The target was the AbiEi antitoxin C-terminal domain-containing protein from Arthrobacter.

Target sequence: MMRSHATPPEGPTAVLLLAPGTQFTASELSAMTLDGVICHVFGQIFRPSSLPETPTVRAAALALAVPAYLSHRAVLGQLSAAWVHGCAPLPEVISLLVANDGNSVSLPRSSGASIRQVSLAVQEVMVLGGTPVTRPLRTAVDVARSAPELLARTVLQTMAEQPLLDCSLERLLCAIQAAPHVPGKIRAQELVQAMMGHPPAIGGTG

Starting minibinder sequence: MSDDDELIDFFLDVLASLYREFRRSGRSPREALERIGRRALRRWREFRDRGRLSAEELALALESFVDFLARRAR

Predicted starting complex, target first:
């Protein structure tokens, strides 16, 4: 079946999600949830109970919760992408990445999202439900660099245990080492090495 | 509006109609489900003939939703 959209966004874009608005009130969605006909996904976004909560559904739900002017420019990243891939708890703040092209990007006050301008190659991004998301390996690298240590360990272990994500700890370590001069690289290397069962290299005293 | 957006809006309208009829009637949701289901299946067939993958996924969701309501209406 051919996709109806092109980059960005690419891939299937039709995801059946329910939210307060034209067709349903918030009260109706609450009643439908209590009746068991829909399930909560994120914020005020719901899915029919008959449809599984896939990465595509999760990505589309986050996109609906992001300010419209950002939904076509930014890529879901870090812990938000990890949640989309089924490997992290629901994030409190939506993490957005924008390729650093020299143009500044700003967020409205109290947007519920954070945004970072980063080096981001086309091959590091995939499109799920019309929403750009970092691919599993790049997501793991970003989590290793910047997520709180205990959460990062849990997320990375979950990603490594899912063969379809192709995020073995060995591949992850190689990817971290290949990225020069970025914040969190040493921390990420030490974290992943410890998870691989080797004593960490001698770190400096804090 | 894209064709996929039109399809989504159509299925959301159908779902809202089914749910409201189920809640309002209390006793005769089967007739409402059969009427709305036939209309949805005709529209789904039209989108399917245009080769839309999303139409197949939405039709499966609609059929499952109709079946769910029908079982609860018993």
């Amino acid at each position: 079946m051919m996709r109806s959209h092109a980059t960005p966004p690419e891939g299937p874009t039709a995801v059946l999600l329910l939210a307060p608005g034209t067709q349903f009130t918030a009260s109706e969605l609450s009643a439908m949830t209590l009746d068991g006909v829909i399930c909560h996904v994120f914020g005020q976004i719901f899915r029919p109970s008959s449809l599984p909560e896939t990465p595509t559904v999760r990505a589309a739900a986050l996109a609906l919760a992001v300010p419209a002017y950002l939904s076509h420019r930014a890529v879901l990243g870090q812990l938000s992408a990890a949640w989309v891939h089924g490997c992290a708890p629901l994030p409190e703040v939506i993490s957005l990445l924008v390729a650093n092209d020299g143009n500044s990007v700003s967020l409205p006050r109290s947007s519920g999202a954070s945004i970072r301008q980063v080096s981001l190659a086309v091959q590091e991004v995939m499109v799920l439900g019309g929403t750009p998301v970092t691919r599993p390996l790049r997501t793991a690298v970003d989590v290793a660099r910047s997520a709180p240590e205990l959460l990062a360990r849990t997320v990375l272990q979950t990603m490594a245990e899912q063969p379809l994500l192709d995020c073995s700890l060995e591949r992850l370590l190689c990817a971290i080492q290949a990225a020069p001069h970025v914040p969190g690289k040493i921390r990420a290397q030490e974290l992943v090495q410890a998870m691989m069962g080797h004593p960490p290299a001698i770190g400096g005293t804090g | 509006m894209s064709d996929d957006d039109e399809l989504i809006d159509f299925f959301l309208d159908v779902l809202a109609s089914l749910y409201r009829e189920f809640r309002r009637s209390g006793r005769s949701p089967r007739e409402a489900l059969e009427r709305i289901g036939r209309r949805a299946l005709r529209r789904w067939r039209e989108f399917r003939d245009r080769g839309r993958l999303s139409a197949e996924e939405l039709a499966l969701a609609l059929e499952s939703f109709v079946d769910f309501l029908a079982r609860r209406a018993r």

All structures and outcomes were computed predictions, and none was confirmed by experiment.

The first mutant combined D4Q, L12Y and R20N in binder helix 1, and together these appeared to disfavor predicted binding. Neither the mutant nor the starting design could be placed on the target with confidence, so contacts offered no explanation. The starting design remained the reference, the best design so far and the basis for the next mutant.

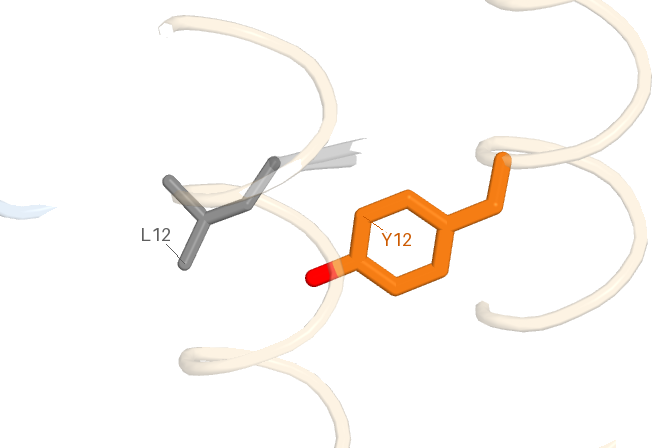
L12Y is shown with the old binder laid onto the new pose, the old side chain gray and the new one orange; target residues, blue in these close-ups, are too distant to appear. The close-ups each come from a single predicted structure, whose polar contacts are dashed; the text follows the consensus of the predictions, so the two can differ.

With L12F in helix 1, R52L in a binder loop and E57K in helix 3, predicted binding deteriorated. This mutant also lacked a reliable pose, and the decline could not be traced to any one replacement. None was retained.

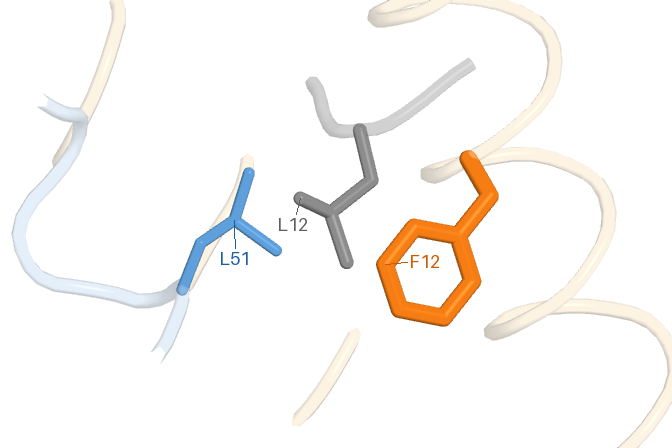
L12F is shown near target L51, with the old binder laid onto the new pose.

Introducing R52S alone gave a large improvement in predicted binding. The binder now adopted a defined pose, although its S52 made no consistent contact with the target, so direct contacts did not explain the gain. Removing a long, positively charged side chain may have relieved an obstruction or let the loop settle differently. Leucine had brought no such gain in the preceding mutant, but other replacements had accompanied it. The R52S mutant became the reference.

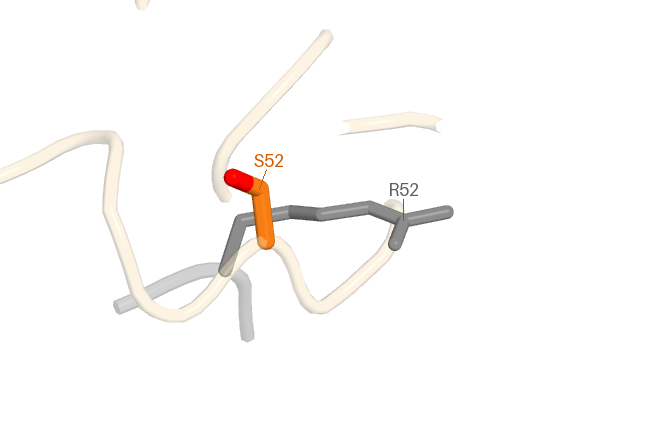
R52S is shown with the old binder laid onto the new pose and no target residue near enough to draw.

L12F was next examined alone, and it lowered predicted affinity sharply relative to the reference. Binder L12 had packed against target Q23 and F24, whereas with phenylalanine the complex could no longer be modelled reliably. Both side chains are hydrophobic, which suggested that the site required a particular size and shape that the larger, rigid ring could not supply. Leucine was kept.

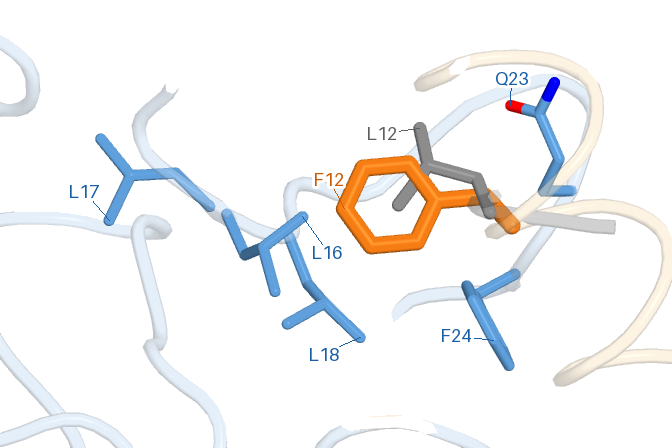
L12F is shown with target L16, L17, L18, Q23 and F24.

R20E, in helix 1, was predicted to be a major setback. Binder R20 had formed a salt bridge with target E28, and the mutant had no dependable pose. Reversing the charge probably turned an attraction into a repulsion between carboxylates. The reference was unchanged.

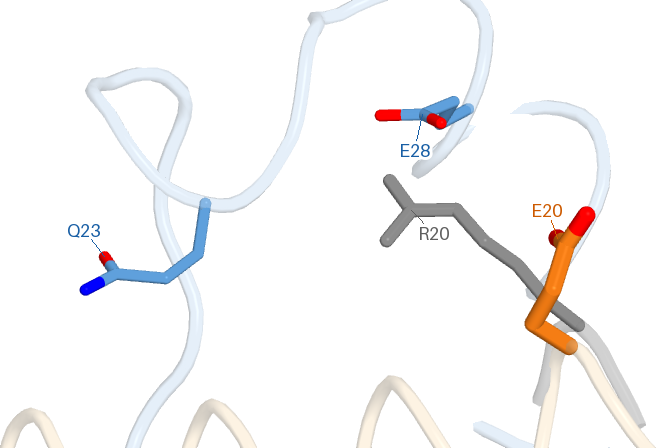
R20E is shown with target Q23 and E28, the mutant laid onto the earlier design's pose.

Taken as a pair, S64D and F68R in helix 3 appeared to favor binding in the model. Binder S64 had only grazed target S50, while D64 packed against it. Binder F68 had lain against target V37, S49 and S50, and R68 kept the contacts with V37 and S49. Charged side chains may suit this serine-bearing loop, and the aliphatic stem of arginine can still cover a valine.

The rest of the interface also shifted. Binder F11, Y19 and F65 gained packing on target L16, A31 and M32, respectively, while binder L15, Y19 and E57 lost it on target L16, V37 and P12. The benefit could not be assigned to either replacement alone, and both entered the reference.

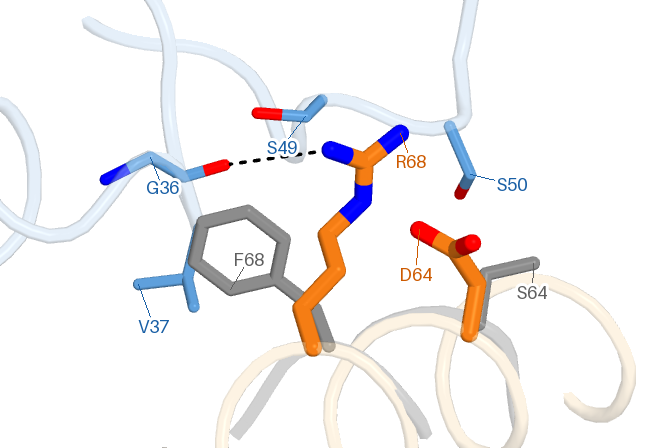
F68R and S64D are shown with target G36, V37, S49 and S50, the old binder laid onto the new pose.

Modelled binding deteriorated greatly after L12I, Y19F and F22W in helix 1. Binder L12 had packed on target L16, L18, Q23 and F24, and isoleucine no longer reached L18. Binder Y19 had hydrogen-bonded to target D35 and the backbone of A31 while packing on A31 and M32. Phenylalanine, which lacks the hydroxyl, kept only the M32 contact. Binder W22, like F22, scarcely met target D35, and binder L58 lost contact with target L16. The missing hydrogen bonds and altered leucine packing were plausible causes, but their effects were not separated. The mutant was discarded.

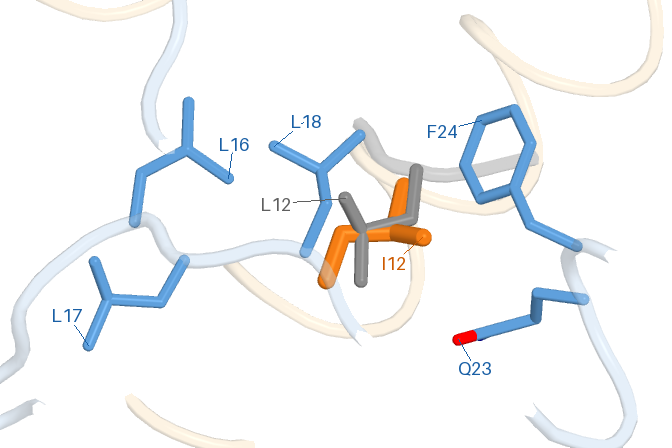
L12I is shown with target L16, L17, L18, Q23 and F24.

Introducing R72K near the end of helix 3 produced no appreciable shift in predicted binding. Binder R72 had both packed against target D35 and formed a salt bridge with it, and lysine preserved only the packing. The salt bridge therefore seemed to contribute little. Arginine stayed in the reference.

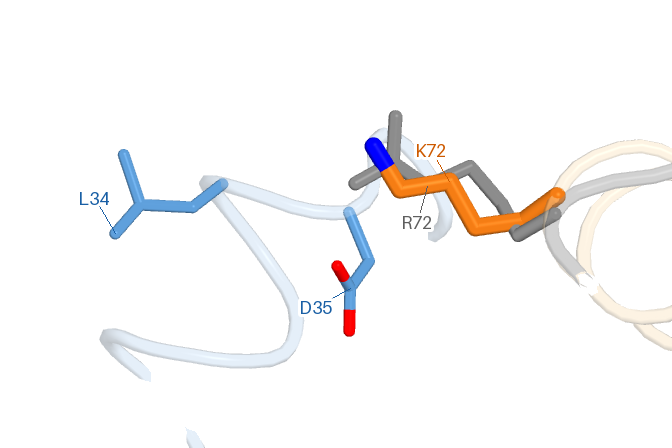
R72K is shown with target L34 and D35.

With R72Y at the same position, computed affinity was neither clearly raised nor lowered. Tyrosine gave up the salt bridge and made only marginal contact with target D35. However, binder R23 gained a salt bridge to D35, and binder Y19 and A73 gained packing against it. These contacts may have compensated, although the lysine result also pointed to a tolerant position. The replacement was not adopted.

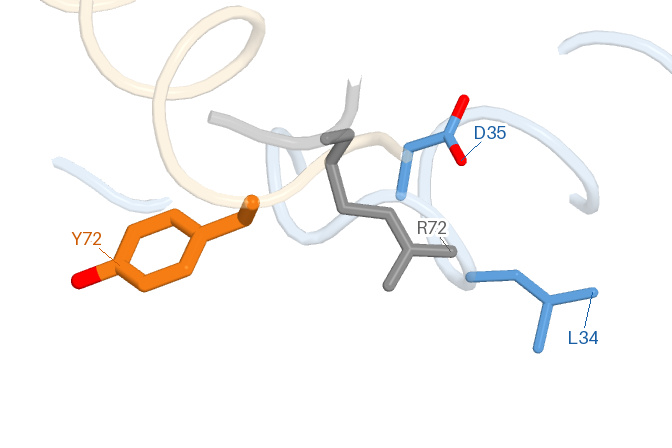
R72Y is shown with target L34 and D35.

F22L, in helix 1, was a likely setback for predicted binding. Binder F22 had only brushed target D35, and leucine made no persistent target contact. So small a change hardly accounted for the decline. The ring may instead have supported the binder's own fold or positioned neighboring side chains, and it was retained.

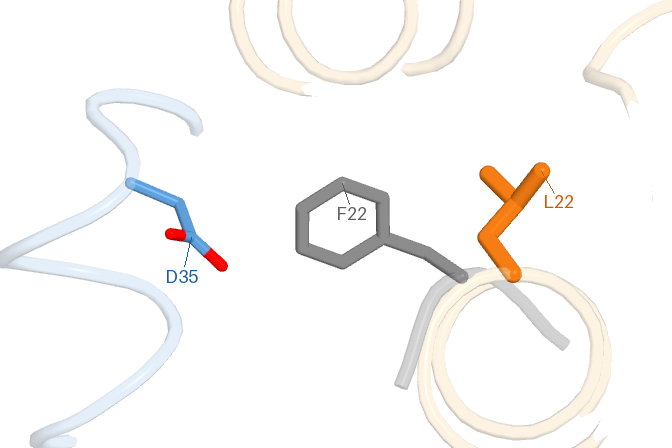
F22L is shown with target D35.

In combination, D64A and R68F appeared to disfavor predicted binding strongly. Alanine lost the packing of binder D64 on target S50. Phenylalanine at binder position 68 kept contact with target V37 but exchanged S49 for D35, and binder L69 lost its packing on V37. Together with the earlier gain from S64D and F68R, this suggested that the target's S49–S50 loop preferred the charged pair to a hydrophobic one. D64 and R68 were kept.

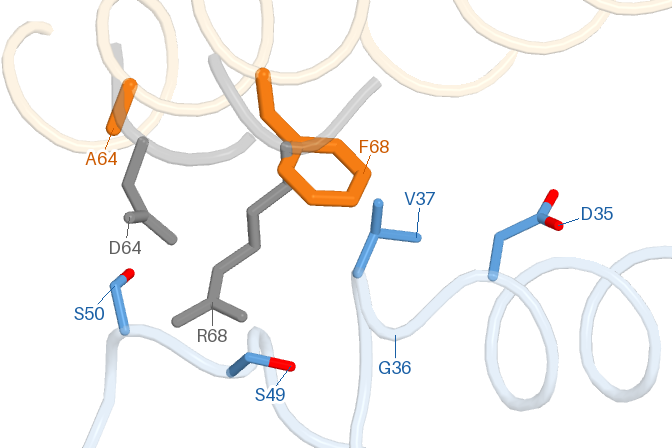
R68F and D64A are shown with target D35, G36, V37, S49 and S50.

Predicted binding of the target deteriorated markedly after R20D and S52Q. In the reference, binder R20 hydrogen-bonded to the backbone of target Q23 as well as pairing with E28. Aspartate lost both interactions and placed a like charge near E28. Binder S52 by this stage packed on target P12 and hydrogen-bonded to the backbone of T13, whereas glutamine made no lasting contact. Either replacement could have contributed, though the result agreed with R20E in arguing against an acid at binder position 20. Neither was carried forward.

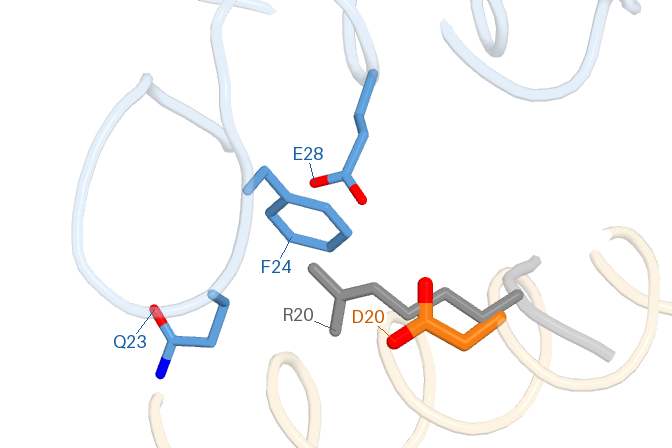
R20D is shown with target Q23, F24 and E28.

Introducing F11Y and F22I in helix 1 with L69F in helix 3 led to a decline in modelled binding. Tyrosine lost the packing of binder F11 on target L16, perhaps because a hydroxyl was poorly suited to that nonpolar contact. Binder I22, like L22 earlier, lost the slight contact with target D35. Binder F69 kept the contact of L69 with target V37 and added D35. Elsewhere, binder R23 gained a salt bridge to target D35, while binder Y19 lost packing on target A31. The added contacts evidently did not offset the combined cost, and the reference stood.

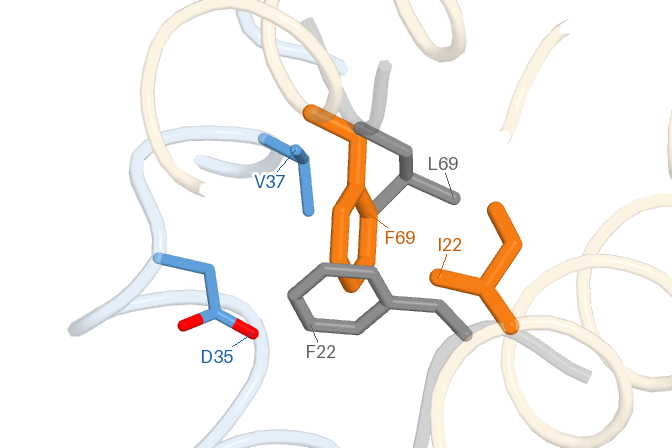
L69F and F22I are shown with target D35 and V37.

The next mutant carried D13S in helix 1 with A61V and F65V in helix 3, and its predicted affinity was raised relative to the reference. Serine lost the hydrogen bond of binder D13 to target Q23 and only skimmed that residue. Binder V61 extended the contact of alanine with target L51 to include P48. Binder V65 stayed on target V37 but no longer reached M32 as phenylalanine had.

Binder L15 now packed on target F24 and M32, and binder L69 on target D35, while binder L58 lost contact with target L16. Enlarging one helix 3 side chain and shrinking another may have improved the hydrophobic fit and let L15 reach M32, but no replacement was isolated. All three entered the reference.

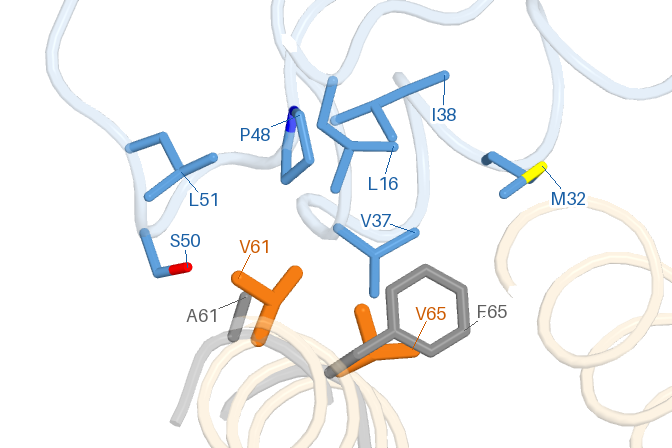
A61V and F65V are shown with target L16, M32, V37, I38, P48, S50 and L51.

The combination of D5E, S13D and R68K was predicted to make essentially no difference. Binder E5, like D5, lay at the fringe of target A14. Restoring binder D13 recovered the hydrogen bond to target Q23, and binder D9 gained a hydrogen bond and binder A16 a packing contact with the same residue. Binder K68 kept target V37 but lost S49. Gains and losses may have cancelled, or these contacts may have mattered little. The reference was retained.

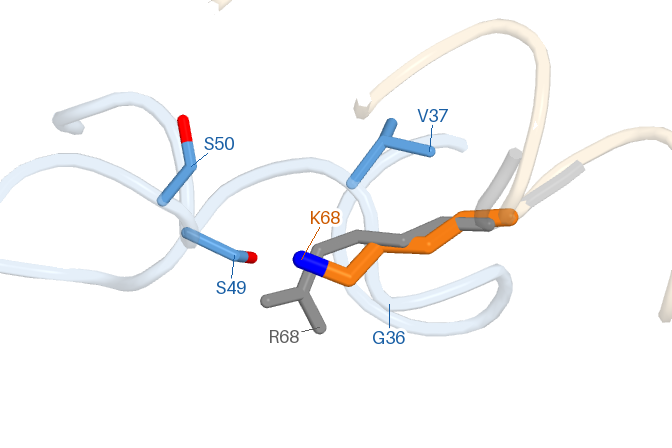
R68K is shown with target G36, V37, S49 and S50.

The best design overall carried D13S, R52S, A61V, S64D, F65V and F68R. Its predicted binding was far better than that of the starting design, and its interface was modelled with confidence.

Final sequence: MSDDDELIDFFLSVLASLYREFRRSGRSPREALERIGRRALRRWREFRDRGSLSAEELALVLEDVVDRLARRAR

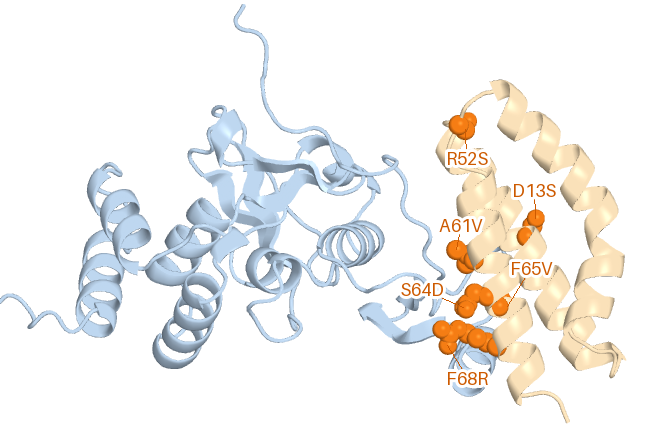
The final complex is shown with the target pale blue, the binder pale orange and the side chains that differ from the start as orange spheres.

The predictions favored a binder whose helix 1 presented hydrophobic I8, F11, L12, L15 and A16 to the target surface formed by A14, V15, L16, L18, F24 and M32. Polar anchors lay alongside, with binder R20 engaging target E28 and the Q23 backbone, and binder Y19 hydrogen-bonding to target D35 and the A31 backbone. In helix 3, they favored aliphatic V61, V65 and L69 against target P48, L51 and V37, with the charged pair D64 and R68 at target S50 and S49, although these preferences came from combined replacements. A small serine was preferred at binder position 52, beside L53, which packed on target P12. Binder R23 and R72 both paired with target D35, but position 72 tolerated lysine or tyrosine.

The changes to avoid in the binder, according to the predictions, were an aromatic ring at position 12, an acid at 20, an aliphatic side chain in place of F22, arginine at 52, and a hydrophobic pair at 64 and 68. Removing the Y19 hydroxyl or adding one to F11 was also suspect, though neither was tested alone.